Client: The target is a UBA domain-containing protein from Actinomycetota: MTTRTPIAPSRAERERDGVTSWRVERLLAAGYDAEAALVLALDRDVDLHRAISLLERGCPPDTALQILF

The starting nanobody, numbered sequentially along its chain, is: EVQLVESGGGLVQAGESLRLSCAASGSTSNILSMGWYRQPPGKQREGVAAITRGDVTNYAESVKGRFAISKANAKNTVYLQMNSLRPEDTAVYYCKVLKRRSQYWGQGTQVTVSS

Predicted complex (target, then binder):
Amino acid sequence: MTTRTPIAPSRAERERDGVTSWRVERLLAAGYDAEAALVLALDRDVDLHRAISLLERGCPPDTALQILF
Amino acid sequence: EVQLVESGGGLVQAGESLRLSCAASGSTSNILSMGWYRQPPGKQREGVAAITRGDVTNYAESVKGRFAISKANAKNTVYLQMNSLRPEDTAVYYCKVLKRRSQYWGQGTQVTVSS
Repeated sequence: MTTRTPIAPSRAERERDGVTSWRVERLLAAGYDAEAALVLALDRDVDLHRAISLLERGCPPDTALQILF
Repeated sequence: EVQLVESGGGLVQAGESLRLSCAASGSTSNILSMGWYRQPPGKQREGVAAITRGDVTNYAESVKGRFAISKANAKNTVYLQMNSLRPEDTAVYYCKVLKRRSQYWGQGTQVTVSS
């Protein structure tokens, strides 16, 4: 209840939030857990394709996080 | 080094609520996210919820709409409000702090939901 509710986001903010949500969904589908998917999706320096490719090749998710961060 | 202390676990009946807390102390600068994980009996540990320092949240599908993660910035404390609890939510719940190149885990708190 103490979380601040900001003024409604602008169109540009909603579009960025939508892209972040799509990135989260892709990372979850690849096998990242909720926290990893969120942190990776929000880091604009992380290439989504590279992150997914690591898990597809059998890299453990914790190791993939070390490589990507 | 970050030290994590969980609290708030216990035994409840299905449909009831619990609120877990996790207080972080030590080197708490540069925390990227705090999260909750759980390990059900006989199963591997699974992610439940996470919140970033920018207050962006994410949840496992099985708990969406029932659980809410929040934090108190001044206390370096994260909370998990667990509503409409089910027997399958029975698990040891762990708090985790994520920094670049490191992660820290709490000792875990038992949550048992009877039918």

Consultant: All the structures and binding effects discussed here are predicted by computation, not measured in a laboratory.

Client: The first step is A50K, in the binder's CDR2. The starting design has no reliable pose, so A50's contacts are unknown. Is the swap expected to be affinity-enhancing or affinity-reducing?

Consultant: Expected to be reducing. The variant has no reliable pose either, so contacts cannot say why.

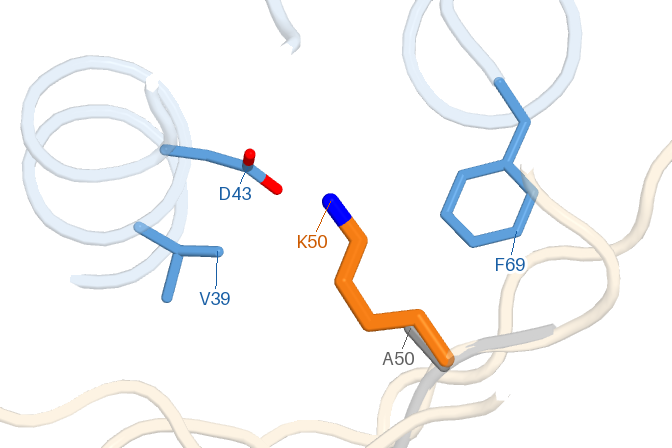
A50K near target V39, D43 and F69, with the old side chain gray, the new one orange and target residues blue. Throughout, dashed lines are the polar contacts of just the one model drawn; the text follows the consensus of the predictions, so the two can differ.

Client: True or false: R100V, in CDR3 and also without known contacts, strengthens predicted binding.

Consultant: False; predicted binding gets weaker. The binder's placement remains uncertain, and so does the cause.

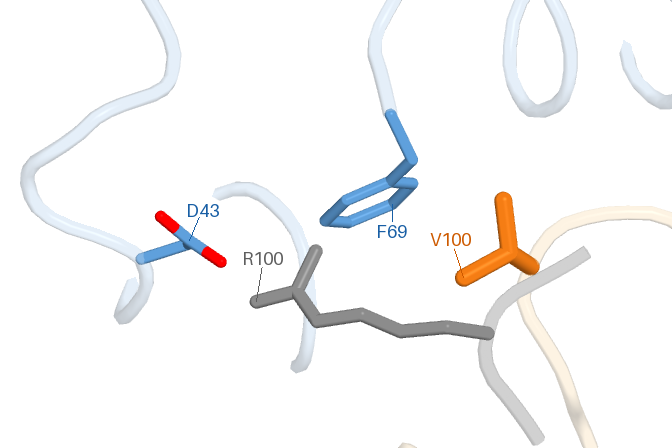
R100V beside target D43 and F69.

Client: Does L98Y, at another CDR3 position with unknown partners, leave modelled binding unchanged?

Consultant: No, modelled binding goes down, again with no dependable structure to explain it.

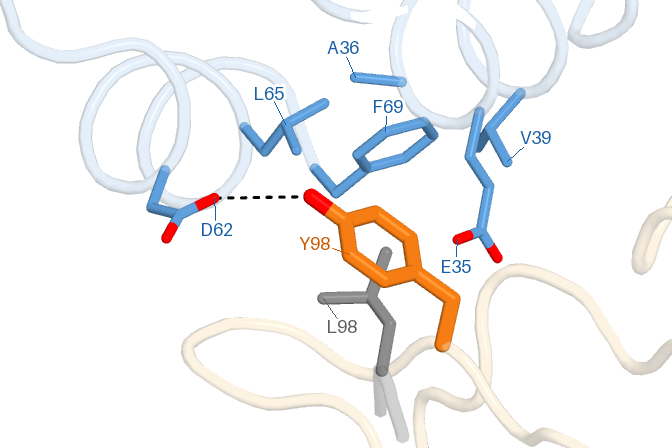
L98Y among target residues including E35, V39 and F69.

Client: Is M34F, in CDR1 of the same unplaced design, expected to enhance or reduce affinity?

Consultant: Expected to enhance it, and this becomes the parent, the design that further swaps build on. A credible pose appears, though F34 only grazes target E35. The rigid ring may help by shaping the binder's own loops.

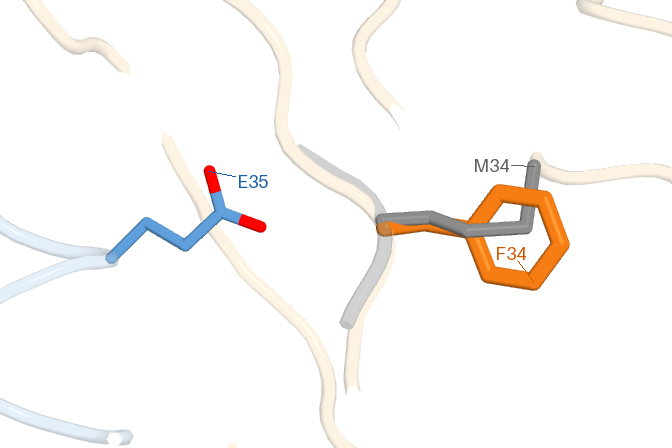
M34F beside target E35.

Client: In this parent, K96 in CDR3 forms a salt bridge with target E35. True or false: K96L strengthens predicted binding.

Consultant: False; predicted binding gets much weaker, and the pose becomes unreliable. Leucine probably leaves the glutamate covered without a countercharge.

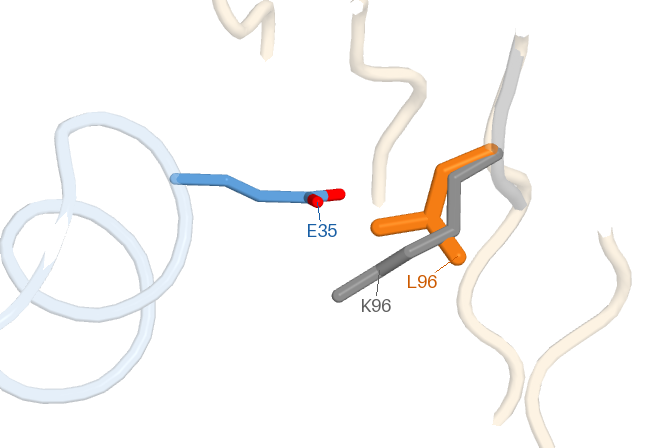
K96L beside target E35.

Client: S33 in CDR1 rests against target E35 and hydrogen-bonds to it. Does S33H leave computed binding unchanged?

Consultant: No, computed binding drops sharply, with no clear placement. The ring is probably too large for a spot where a small hydroxyl fits.

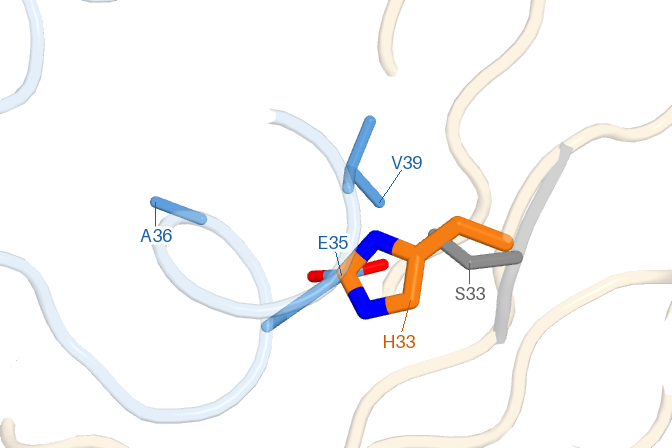
S33H near target E35, A36 and V39.

Client: N58 in CDR2 hydrogen-bonds to the backbone of target A34 and touches both A34 and L38. Is N58I expected to enhance or reduce affinity?

Consultant: Expected to reduce it, and the pose is doubtful. Isoleucine is similar in size, but its side chain cannot hydrogen-bond, which suggests the polar link matters.

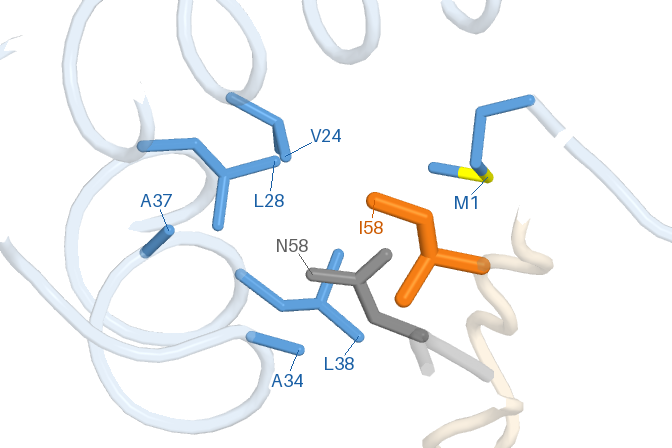
N58I among target residues including A34, A37 and L38.

Client: Binder R100 makes a salt bridge with target D43 and lies against target F69. True or false: R100Y strengthens predicted binding.

Consultant: False; predicted binding weakens, and no trustworthy pose emerges. Tyrosine could suit an aromatic neighbour, but it lacks the positive charge that the aspartate presumably favors.

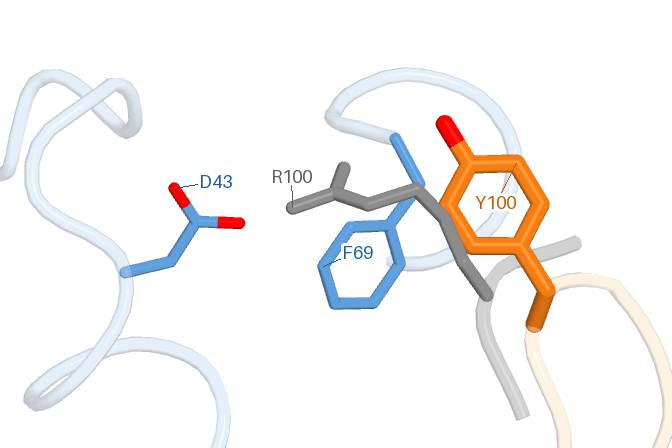
R100Y beside target D43 and F69.

Client: Does S33D, replacing the serine bonded to target E35, leave modelled binding unchanged?

Consultant: No, modelled binding falls steeply, and the placement is unsettled. Aspartate is fairly small, so the likelier trouble is repulsion between two carboxylates.

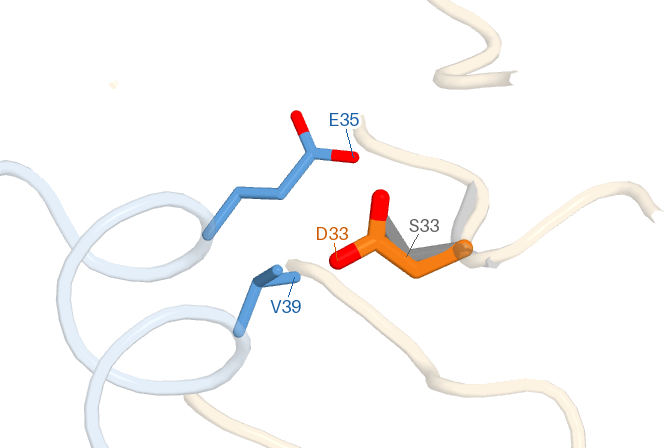
S33D near target E35 and V39.

Client: Binder L98 sits against target E35 and V39. Is L98S expected to be affinity-enhancing or affinity-reducing?

Consultant: Expected to be reducing, with no firm pose. Serine probably gives up nonpolar contact with the valine. Tyrosine also lost ground in the starting design, so a medium-sized aliphatic side chain seems to fit.

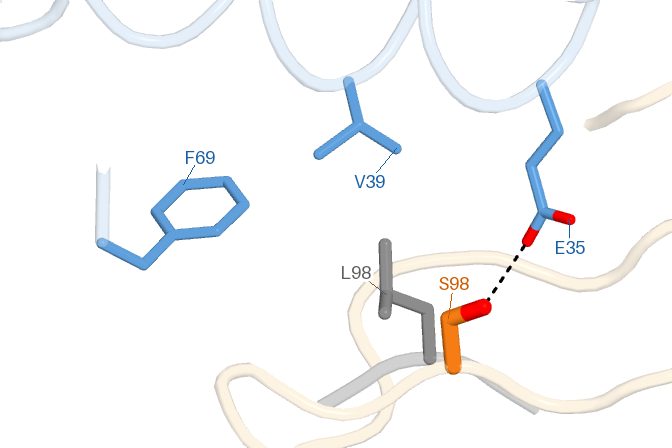
L98S near target E35, V39 and F69.

Client: True or false: S33K, putting a positive charge where the serine meets target E35, strengthens predicted binding.

Consultant: False; predicted binding gets weaker, though less so than with histidine or aspartate. The pose is again uncertain. A complementary charge may partly offset the extra bulk without matching serine's compact hydrogen bond.

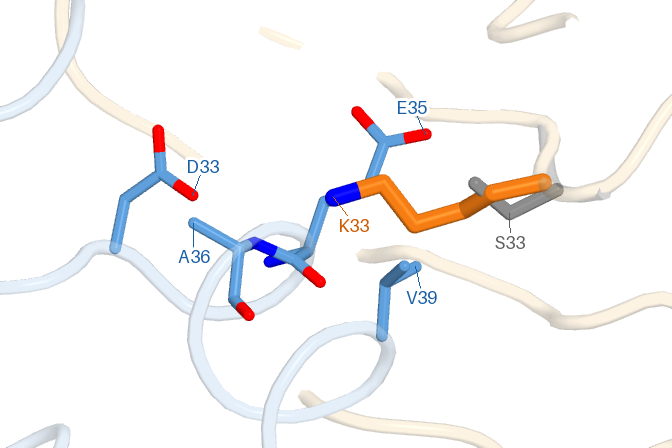
S33K near target D33, E35, A36 and V39.

Client: R101 in CDR3 has no consistent contact with the target. Does R101K leave computed binding unchanged?

Consultant: No, computed binding goes up, and the swap joins M34F in the parent. K101 hydrogen-bonds to the backbone of target F69. The charge is the same, so lysine's smaller tip may simply settle there more easily.

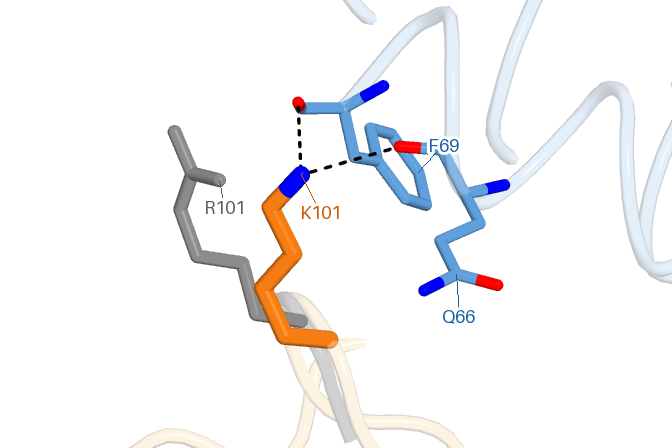
R101K beside target Q66 and F69.

Client: T57 in CDR2 only brushes target L38. Is T57F expected to enhance or reduce affinity?

Consultant: Expected to reduce it greatly, and the binder loses its defined placement. So faint a contact does not explain that; perhaps threonine supports the local backbone shape.

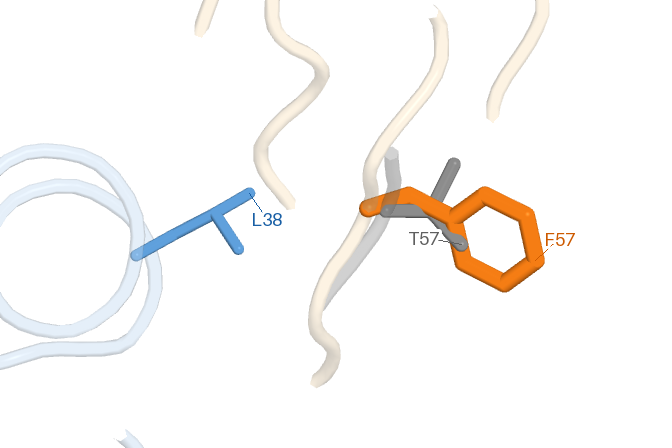
T57F beside target L38.

Client: The binder's G35, in CDR1, makes marginal contact with the target's E35. True or false: G35R strengthens predicted binding.

Consultant: False; predicted binding gets far weaker, with no convincing pose. Despite the attractive charge, there is probably no room for arginine.

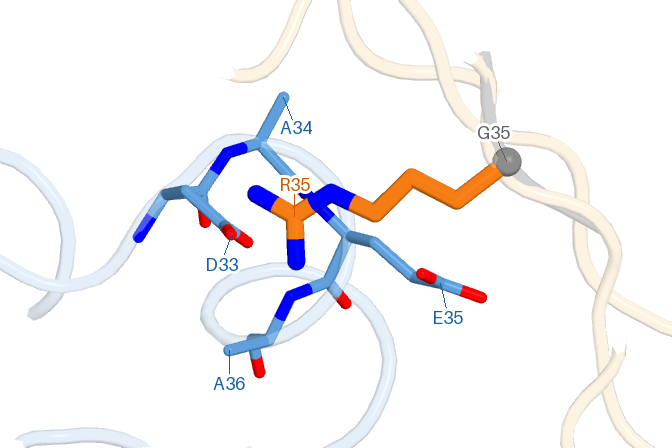
G35R near target D33, A34, E35 and A36.

Client: V56 in CDR2 leans on target L38 and L42. Does V56Y leave modelled binding unchanged?

Consultant: No, modelled binding goes up, and the parent takes on V56Y. Tyrosine keeps both leucine contacts and adds a hydrogen bond to target D17. The gain plausibly comes from a ring that covers the nonpolar patch while its hydroxyl reaches a polar partner beyond.

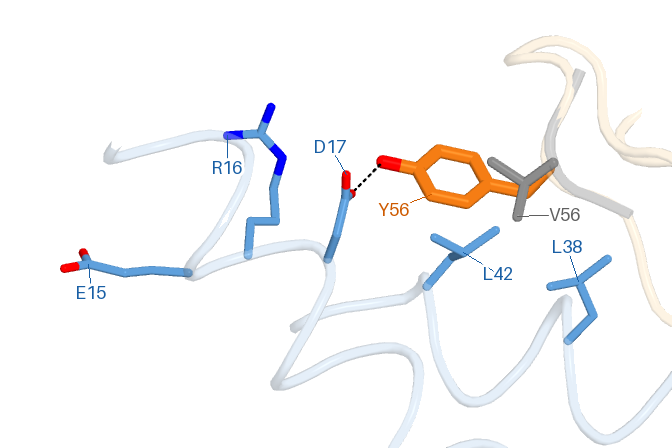
V56Y among target residues including D17, L38 and L42.

Client: Is G35P, at the glycine that skims target E35, expected to enhance or reduce affinity?

Consultant: Expected to reduce it greatly, leaving the pose unresolved. With both arginine and proline faring badly, this position probably depends on glycine's tiny size or backbone freedom.

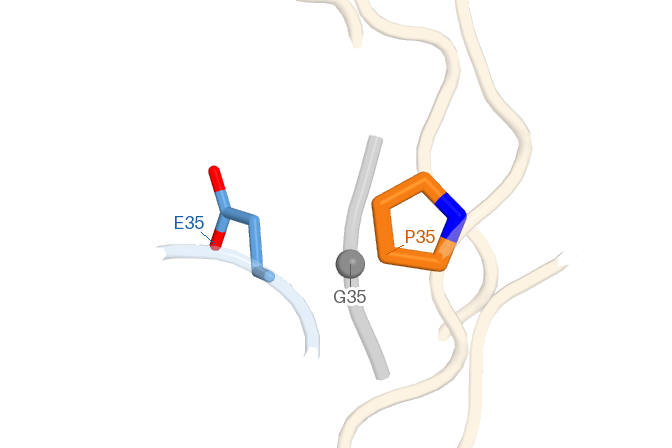
G35P beside target E35.

Client: Y59 in CDR2 lightly touches target A34. True or false: Y59H strengthens predicted binding.

Consultant: False; predicted binding is essentially unchanged, and the parent keeps Y59. Histidine makes the same glancing contact, suggesting a peripheral position that accepts either ring.

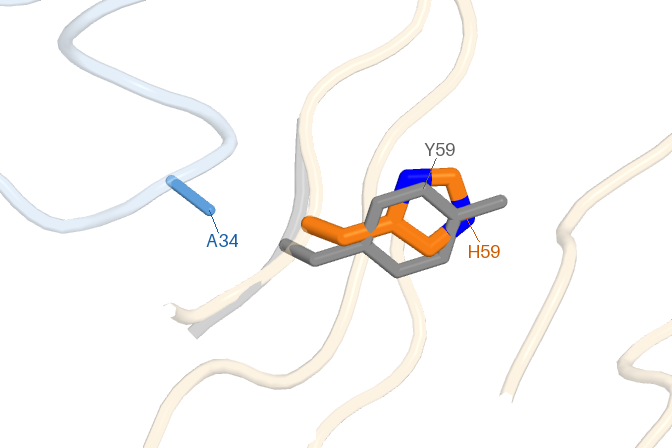
Y59H beside target A34.

Client: In the current parent, R100 still pairs with target D43 and rests on target F69. Does R100Y leave computed binding unchanged here?

Consultant: No, computed binding goes down. This time the pose is interpretable: Y100 keeps the F69 contact but loses the salt bridge, which supports the idea that the charge matters.

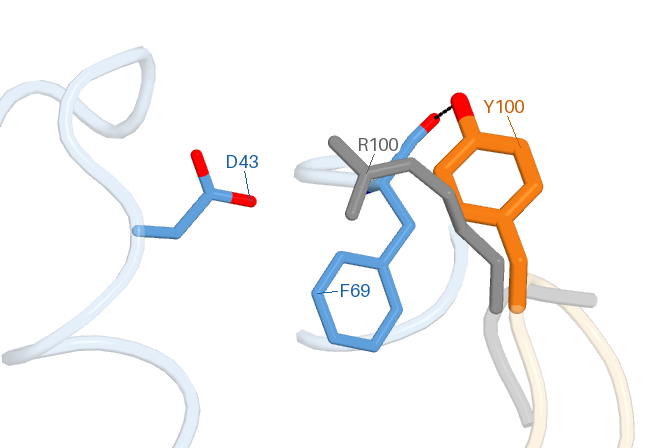
R100Y beside target D43 and F69.

Client: T52 in CDR2 contacts target L38 and L42. Is T52A expected to be affinity-enhancing or affinity-reducing?

Consultant: Expected to be enhancing, and the swap is kept. A52 touches only target L38, and binder Y56 loses its contact with that leucine. However, binder L32 now meets target V39, framework Y37 gains packing against target E35, and binder R53 hydrogen-bonds to the backbone of target L42. The smaller side chain probably lets the wider binding surface settle into a better fit.

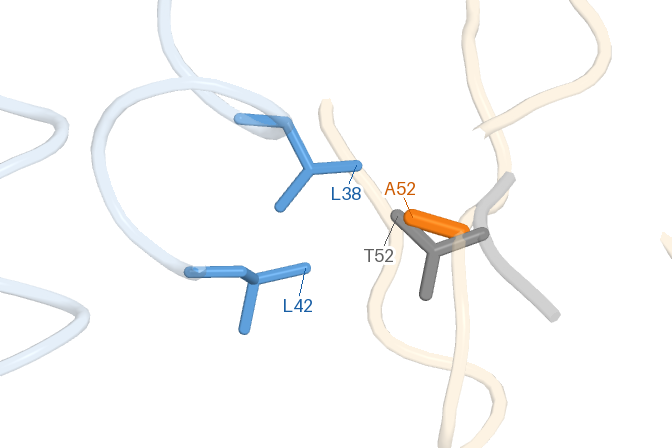
T52A beside target L38 and L42.

Client: Which design comes out best overall?

Consultant: M34F/T52A/V56Y/R101K, which is predicted to bind far better than the start, although confidence in its modelled interface is only moderate. Its sequence is: EVQLVESGGGLVQAGESLRLSCAASGSTSNILSFGWYRQPPGKQREGVAAIARGDYTNYAESVKGRFAISKANAKNTVYLQMNSLRPEDTAVYYCKVLKRKSQYWGQGTQVTVSS

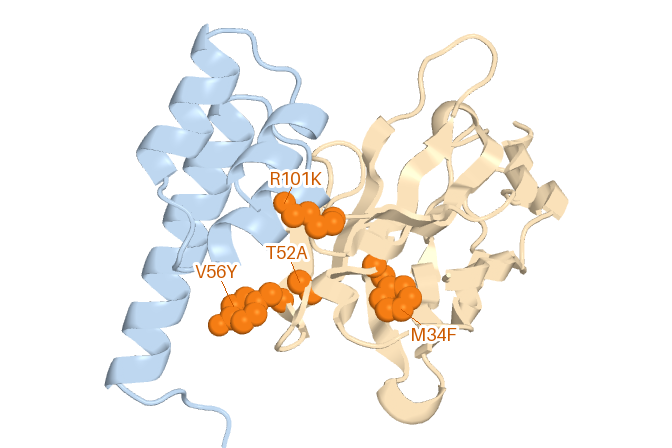
The whole final complex, with the target pale blue, the binder pale orange and the side chains changed from the start as orange spheres.

Client: What does this target want from a binder?

Consultant: The predictions favor closely fitted partners for its acidic residues. Target E35 is central, taking a salt bridge from binder K96 and hydrogen bonds from binder S33 and Y37, though Y37 is untested by any swap. Target D43 favors the positive charge of R100, and target D17 accepts a hydrogen bond from Y56.

The nonpolar patch of target L38, V39 and L42 suits a small alanine at binder position 52, tyrosine at 56 and leucine at 98. Around it, binder N58, R53 and K101 form hydrogen bonds to the target's backbone. Phenylalanine at binder position 34 is favored too, apparently indirectly.

The predictions argue against removing the binder's salt bridges or the N58 amide, putting bulk or negative charge at S33, and disturbing G35 or enlarging T57 just because they make little contact. Even a positive charge near target E35 seems to help only where there is room for it.